Interviewer: The target is the archaeal UPF0201 protein FP804_03650, with this sequence: MNIIVETVCKPTEDKDKVKKAVLNLFPDLKIDYEGNRMRGTDSSLNRYKEILRESRIRDTARRILLRGKKGNKTVFKLNKQVAFVGKVCFAEEKHPLGDITVTIEDENIGSIIEEITSTKGEEK

The starting antibody Fv, numbered sequentially along each chain, is: VH: QVQLVQSGAEMKKPGASVKVSCKASGYISDDDAIHWVRQAPGQGLEWMGWIEPDKGETNYAQKFQDWVTMTRDTSINTAYMELRLRSDDTAVYYCARDTLDDFFITLADWGQGTLVTVSS VL: DIQMTQSPSFLSASVGDRVTITCRASQGIYKTLAWYQQKPGKAPKLLIYAADKLQRGVPSRFGGSGSGTEFTLTISSLQPEDFATYYCQQLLNDPLTFGPGTKVEIK

A model of the two together, with the target as the first chain:
Amino acid sequence: MNIIVETVCKPTEDKDKVKKAVLNLFPDLKIDYEGNRMRGTDSSLNRYKEILRESRIRDTARRILLRGKKGNKTVFKLNKQVAFVGKVCFAEEKHPLGDITVTIEDENIGSIIEEITSTKGEEK
Amino acid sequence: QVQLVQSGAEMKKPGASVKVSCKASGYISDDDAIHWVRQAPGQGLEWMGWIEPDKGETNYAQKFQDWVTMTRDTSINTAYMELRLRSDDTAVYYCARDTLDDFFITLADWGQGTLVTVSS
Amino acid sequence: DIQMTQSPSFLSASVGDRVTITCRASQGIYKTLAWYQQKPGKAPKLLIYAADKLQRGVPSRFGGSGSGTEFTLTISSLQPEDFATYYCQQLLNDPLTFGPGTKVEIK
Repeated sequence: MNIIVETVCKPTEDKDKVKKAVLNLFPDLKIDYEGNRMRGTDSSLNRYKEILRESRIRDTARRILLRGKKGNKTVFKLNKQVAFVGKVCFAEEKHPLGDITVTIEDENIGSIIEEITSTKGEEK
Repeated sequence: QVQLVQSGAEMKKPGASVKVSCKASGYISDDDAIHWVRQAPGQGLEWMGWIEPDKGETNYAQKFQDWVTMTRDTSINTAYMELRLRSDDTAVYYCARDTLDDFFITLADWGQGTLVTVSS
Repeated sequence: DIQMTQSPSFLSASVGDRVTITCRASQGIYKTLAWYQQKPGKAPKLLIYAADKLQRGVPSRFGGSGSGTEFTLTISSLQPEDFATYYCQQLLNDPLTFGPGTKVEIK
């Protein structure tokens, strides 16, 4: 499994705050910068899976991750402002601040999507 | 700190277009989006869309998607909103610059507004 | 699209009164909400950002609260210059919709 996280850090944005927004959701990212673009790579969805469960948005996440599925990848976008406060909100429209783009690649991507979005067997 | 000065009032007929300008002065940044918001007489504020200056990226409210064009000339710090007019488009048209405070976006700087009157 | 509502649509109050205006979003918007004041013939003026943070230069009698779907603007002691229409705006997702406004008249 390979995870790529990308966002633009506009000149008016605080670079440390953009980094915090991303690391809140993917704390083990190895981040590189190229100009005003931030790109991180990781192999773990553990924190992201926890946040989806805590926020009770796994049904929405399942719909969006399946919609973004193409081949062995899924691509989805997250709201930067919400990520900054450690929560997940999917960005389905453009936003003036831009978005966080996440690509998950795995040979068994359908099973990965099911694993992180499943509510089966949970009692709350 | 930032001042947004808009072009003057316009009187137009249905089917004509209007192009409203919005010139920024004071603190200048090419990466803050310029939003356009209109207000019909006696009505509330209606968000129309934004233009991002660096790449010229736009996003319009669905209602305006085929009727509005937003552009920018960064050499003179001026944004433009061009609208193909219909009889119900009489309004004051505002430009506003977004700003980022504590990683939250708002519309902190506004132009004075441009009255566009559409009459047949 | 996220729909914004405000209550009341109109209120009349005396100088010195405490005024509370409510804004409701059709879905959770966290704290991505701003409040604006607009006087007749003038552009809107930002009062509150991030639901509860006072914009620089705004008098401390203005305050905001809320998160999720319900938000309030409070004026702790209404002044004559506070006669205006007040708008909320959600800033989570485009279109960045405004509430319909609350008109405050001073009695």

Designer: Every structure and effect here comes from computer prediction, with nothing measured in a lab.

Interviewer: The first step combines H:p.Tyr27Phe, H:p.Asp102Lys and H:p.Phe104Met in the heavy chain with L:p.Thr32Val in the light chain. What happens?

Designer: The set is expected to hurt badly, leaving no reliable placement for the antibody. Beforehand, H:Tyr27 has no steady contact, H:Phe104 grazes the target's Gln81 and Val85, and L:Thr32 rests against Gln81. H:Asp102 lies near the target's Lys17, so a lysine there might be repelled, but no single mutation can be blamed. The starting design remains the running best.

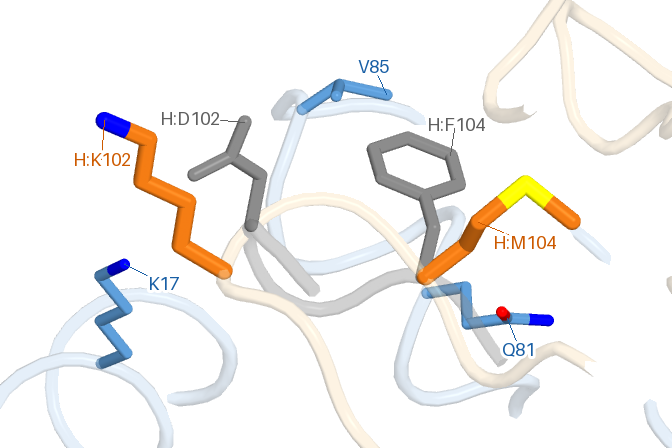
H:p.Phe104Met and H:p.Asp102Lys are laid onto the earlier pose near Lys17, Gln81 and Val85, with old side chains gray, new ones orange and target residues blue. Dashes in these pictures mark polar contacts in a single prediction; the discussion ignores those that don't recur across predictions.

Interviewer: What about H:p.Asp31Gly, H:p.Phe103Met, H:p.Phe104Val and L:p.Tyr30Trp?

Designer: Together they are expected to help, and all four enter the running best. In CDR-H3, H:Met103 keeps the phenylalanine's contacts with the target's Lys17, Val18, Lys80 and Phe84, dropping Ala21 and Gln81. A flexible, nonpolar chain may suit that helical surface. H:Val104 only brushes Gln81.

In CDR-L1, L:Trp30 covers Val82, Lys87 and Cys89 as the tyrosine does, with a broader ring but without the hydrogen bond to Val88's backbone. H:Gly31 gives up the aspartate's hydrogen bonds to Lys10 and Thr12. The lost contacts don't explain a gain, and the credit can't be divided.

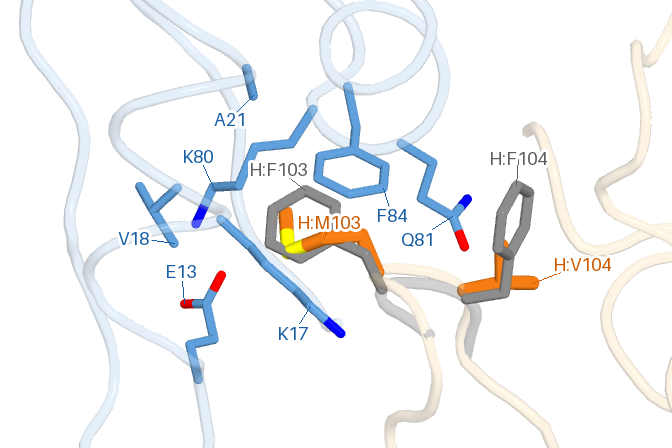
H:p.Phe103Met and H:p.Phe104Val are shown with the target's Glu13, Lys17, Val18, Ala21, Lys80, Gln81 and Phe84.

Interviewer: What does H:p.Val104Thr do on its own?

Designer: It is expected to hurt a great deal, so valine stays. The complex can no longer be modelled with confidence, which valine's faint contact with Gln81 doesn't explain. Threonine has a similar shape but swaps a methyl for a hydroxyl, so perhaps a nonpolar group here helps hold CDR-H3 in shape.

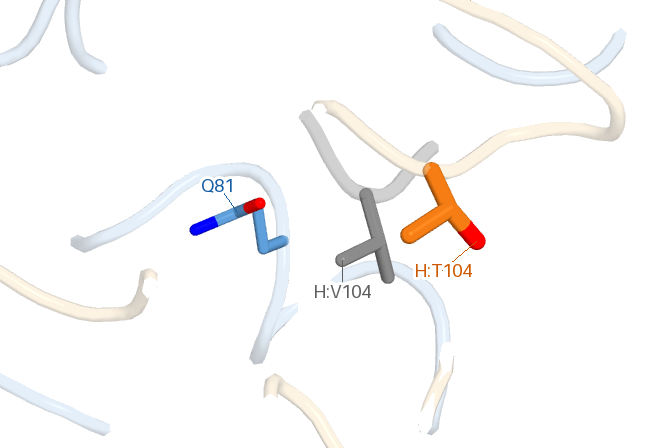
H:p.Val104Thr is laid onto the earlier pose beside the target's Gln81.

Interviewer: And L:p.Leu92Pro, in CDR-L3?

Designer: That is expected to hurt severely, and it is dropped. L:Leu92 lies against the target's Cys89 while its backbone hydrogen-bonds to Asn79. With proline, no dependable binding arrangement emerges. Its ring restricts the backbone and lacks leucine's reach, either of which could spoil the fit.

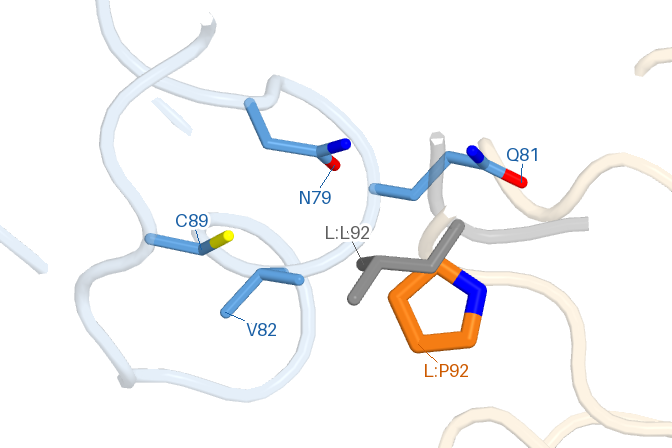
L:p.Leu92Pro is shown with the target's Asn79, Gln81, Val82 and Cys89.

Interviewer: How does a step with H:p.Asp30Lys, H:p.Ile105Ala, L:p.Asp94Gln and L:p.Leu96Lys fare?

Designer: It is expected to hurt heavily, with the antibody's position left uncertain, and none of it is kept. In the running best, H:Ile105 sits against the target's His95, Pro96 and Leu97, and its backbone bonds to Gln81. L:Leu96 also meets Pro96, H:Asp30 meets Pro11, and L:Asp94 skims Glu93 through Pro96. Alanine would remove nonpolar bulk around Pro96 and L:Lys96 would bring a charge there. Both are plausible causes, though neither is isolated.

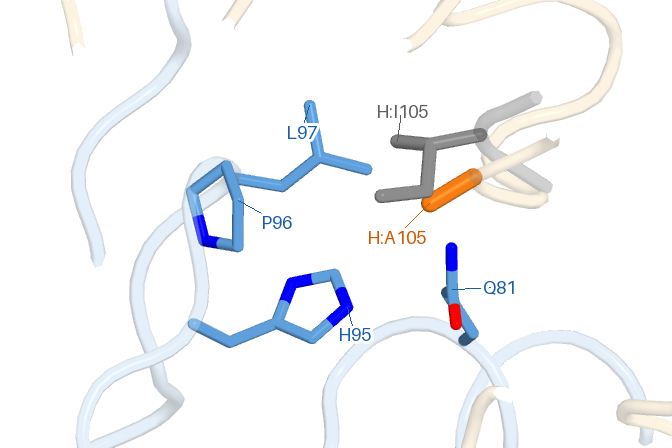
H:p.Ile105Ala is shown with the target's Gln81, His95, Pro96 and Leu97.

Interviewer: Take H:p.Ser29Asp, H:p.Glu52Ser, H:p.Asp98Arg and L:p.Leu96Asn. What is the prediction?

Designer: These are expected to hurt, so the running best stands. The antibody docks differently. H:Ser29 starts against the target's Thr12, whereas H:Asp29 forms a salt bridge with Arg67. Light contacts shift from Lys10 to Lys70 at H:52, and from Pro96 to Lys69 at H:98. L:Asn96 loses leucine's contact with Pro96 and finds no steady partner. The new salt bridge belongs to a less favored arrangement, so it is no evidence of progress.

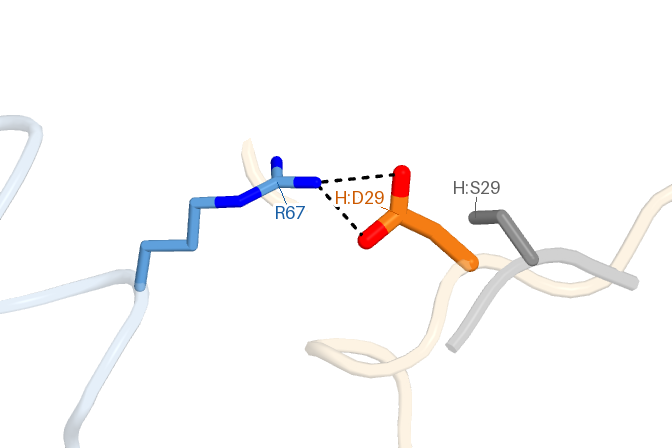
H:p.Ser29Asp is shown near the target's Arg67, with the old binder laid onto the new pose.

Interviewer: What comes of H:p.His35Tyr?

Designer: This mutation is expected to hurt sharply, and histidine is retained. H:His35, in CDR-H1, lightly touches the target's Pro96, while the tyrosine variant has no trustworthy docking. This position usually lies close to where the two antibody domains meet, so a larger ring may crowd the space that receives Pro96.

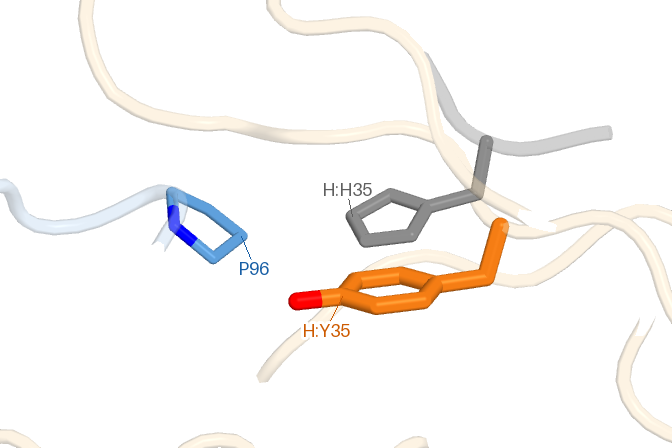
H:p.His35Tyr is shown beside the target's Pro96.

Interviewer: And H:p.Lys55Ile, in CDR-H2?

Designer: It is expected to help, and it joins the running best. Neither lysine nor isoleucine makes steady contact with the target, though elsewhere H:Asp32 gains a hydrogen bond to Thr12. The effect looks indirect. Removing a positive charge might suit this lysine-rich site, or the loops may settle differently.

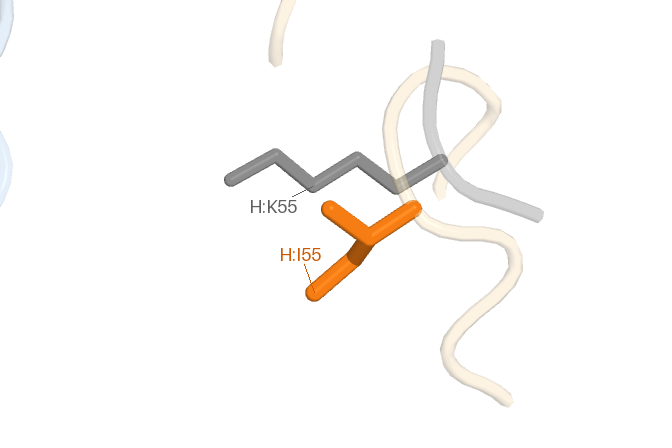
H:p.Lys55Ile is shown with no target residue close enough to draw.

Interviewer: What does L:p.Leu92Gln do?

Designer: It is expected to hurt greatly, so leucine remains. Glutamine keeps the backbone hydrogen bond to the target's Asn79 but lies against Val82 instead of Cys89. L:Trp30 shifts from Val82 and Lys87 to Gln81 and Val85, and H:Asp32 loses its bond to Thr12. The backbone bond alone is evidently not enough. Taken with the proline result, this suggests that leucine's nonpolar fit against Cys89 matters, perhaps also for seating the tryptophan.

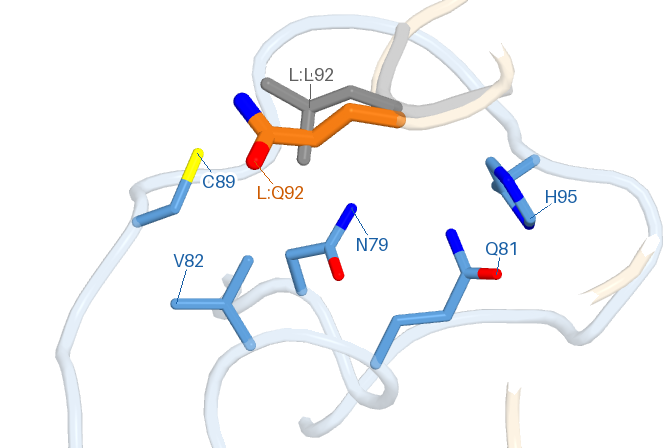
L:p.Leu92Gln is shown with the target's Asn79, Gln81, Val82, Cys89 and His95.

Interviewer: How about its neighbor, with L:p.Leu91Lys?

Designer: That is expected to hurt substantially and is set aside. L:Leu91 makes backbone hydrogen bonds to the target's Gln81 and His95, but with lysine the prediction settles on no clear complex. Lysine could in principle make the same bonds, so I infer that leucine's side chain helps position the loop.

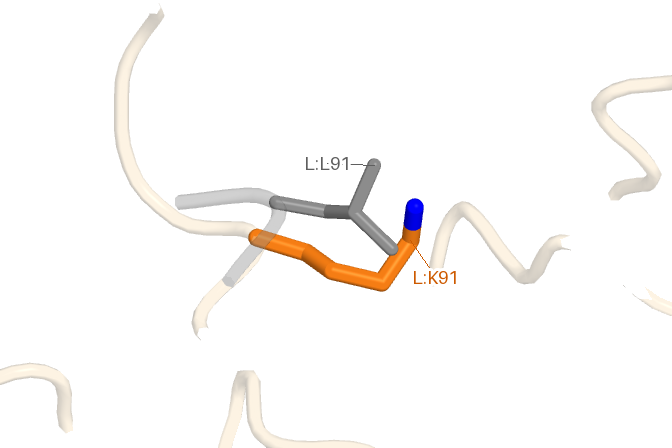
L:p.Leu91Lys is shown without target residues, as none is near enough to draw.

Interviewer: What follows from H:p.Gly31Ala, H:p.Asn59Lys, L:p.Leu92Tyr and L:p.Leu96Pro together?

Designer: The combination is expected to hurt badly, giving no credible placement, and the running best is unchanged. All four original residues meet the target. H:Gly31 now has a backbone bond to Lys10, H:Asn59 rests on Lys94, L:Leu92 engages Asn79 and Cys89, and L:Leu96 meets Pro96. A lysine facing Lys94, a bulky ring by Cys89 or a stiffened CDR-L3 could each contribute.

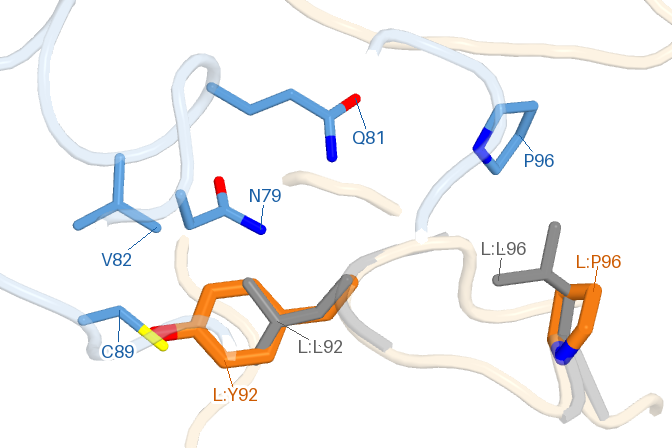
L:p.Leu92Tyr and L:p.Leu96Pro are laid onto the earlier pose with Asn79, Gln81, Val82, Cys89 and Pro96.

Interviewer: What about H:p.Ser29Trp, in CDR-H1?

Designer: This is expected to help, and it becomes part of the running best. The contacts don't explain why. Serine only grazes the target's Thr12 by this stage, and tryptophan has no steady partner on the target. The hydrogen bonds from H:Gly31 to Lys10 and from H:Asp32 to Thr12 both disappear, so they seem dispensable.

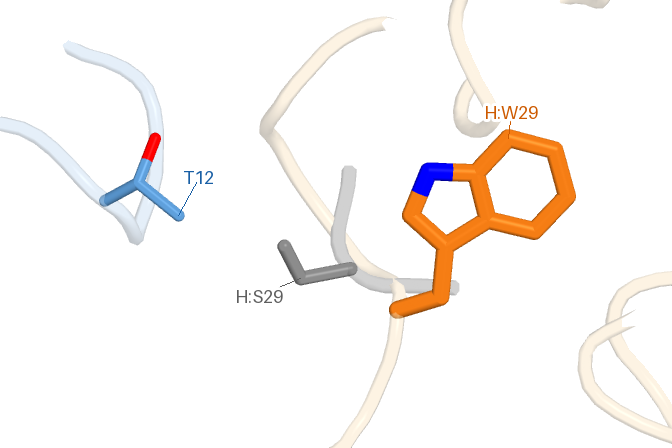
H:p.Ser29Trp is shown near the target's Thr12.

Interviewer: And H:p.Glu57Met?

Designer: It is expected to hurt a lot, so glutamate stays. In CDR-H2, H:Glu57 lies along the target's Lys94 and forms a salt bridge with it. Methionine offers similar length without the charge, and the modelled complex becomes unreliable. This single mutation points to the charge pairing as important.

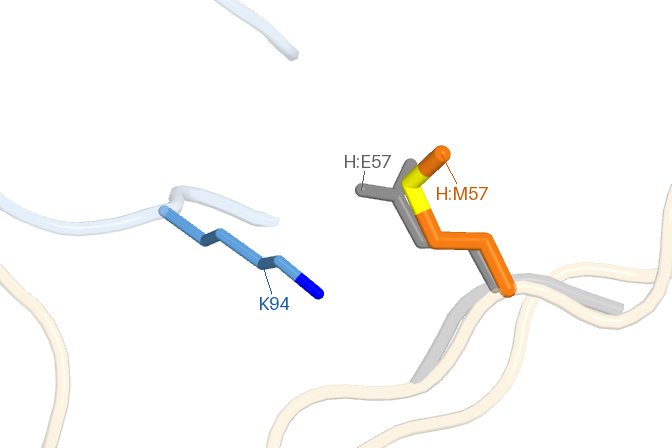
H:p.Glu57Met is laid onto the earlier pose beside the target's Lys94.

Interviewer: How do H:p.Gly31Thr, H:p.Glu57Arg, H:p.Asp102Ala and L:p.Leu91Ile turn out?

Designer: As a group they are expected to hurt severely, yielding no convincing complex, and they are not carried forward. Arginine would put a like charge opposite the target's Lys94, and alanine would remove the salt bridge H:Asp102 now makes with Lys17. The other two add branching beside the backbone, at H:Gly31, which skims Lys10, Pro11 and Thr12, and at L:Leu91, which bonds to Gln81 and His95. Losing H:Glu57 is already costly alone, so this says little about the others.

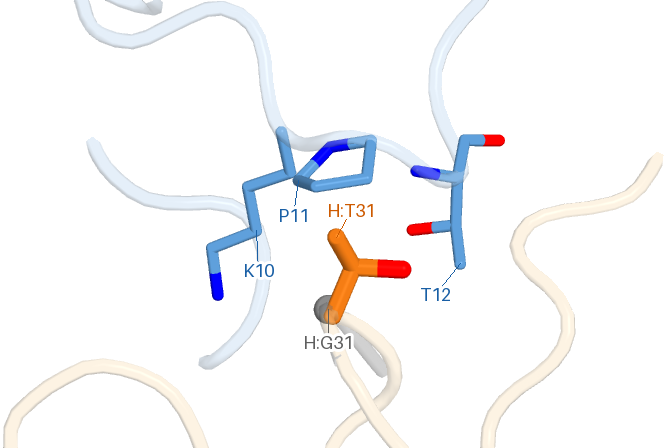
H:p.Gly31Thr is laid onto the earlier pose with the target's Lys10, Pro11 and Thr12.

Interviewer: Which design is best overall?

Designer: The one carrying H:p.Ser29Trp, H:p.Asp31Gly, H:p.Lys55Ile, H:p.Phe103Met, H:p.Phe104Val and L:p.Tyr30Trp. It is predicted to be far better than the start, with a confidently modelled interface. Its sequence is: VH: QVQLVQSGAEMKKPGASVKVSCKASGYIWDGDAIHWVRQAPGQGLEWMGWIEPDIGETNYAQKFQDWVTMTRDTSINTAYMELRLRSDDTAVYYCARDTLDDMVITLADWGQGTLVTVSS VL: DIQMTQSPSFLSASVGDRVTITCRASQGIWKTLAWYQQKPGKAPKLLIYAADKLQRGVPSRFGGSGSGTEFTLTISSLQPEDFATYYCQQLLNDPLTFGPGTKVEIK

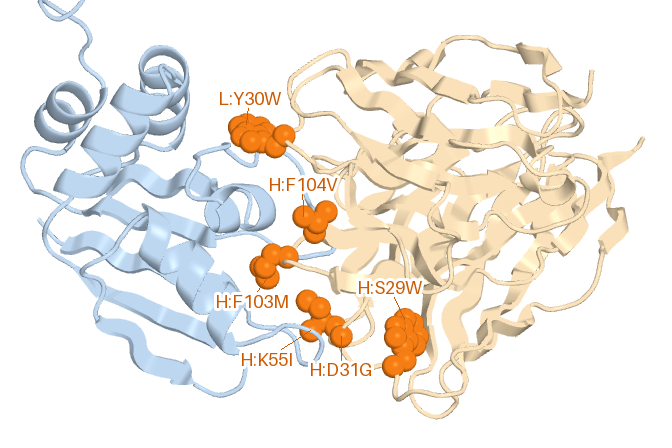
The whole final complex is shown with the target pale blue, the binder pale orange and side chains that differ from the start as orange spheres.

Interviewer: So what does this target want from a binder?

Designer: The predictions favor a close fit around its loop from Lys94 to Leu97. Lys94 wants an acidic partner, H:Glu57, supported by H:Thr58's backbone and H:Asn59. Pro96 is surrounded by H:His35, H:Trp50 and the nonpolar H:Ile105 and L:Leu96.

On the helices, the favored design sets nonpolar H:Met103 against Val18 and Phe84, and acidic H:Asp102 opposite Lys17. The aromatic L:Trp30 covers Val82, Lys87 and Cys89, though none of those three choices is tested alone. Leucines are favored at L:91 and L:92, where the backbone bonds to Gln81, His95 and Asn79.

The predictions argue against removing the charge at H:57, enlarging H:35 to tyrosine, making H:104 polar, or putting lysine at L:91 or proline or glutamine at L:92. They favor keeping that core intact, while leaving room for gains at H:29 and H:55, where nonpolar side chains are expected to help without steady target contact.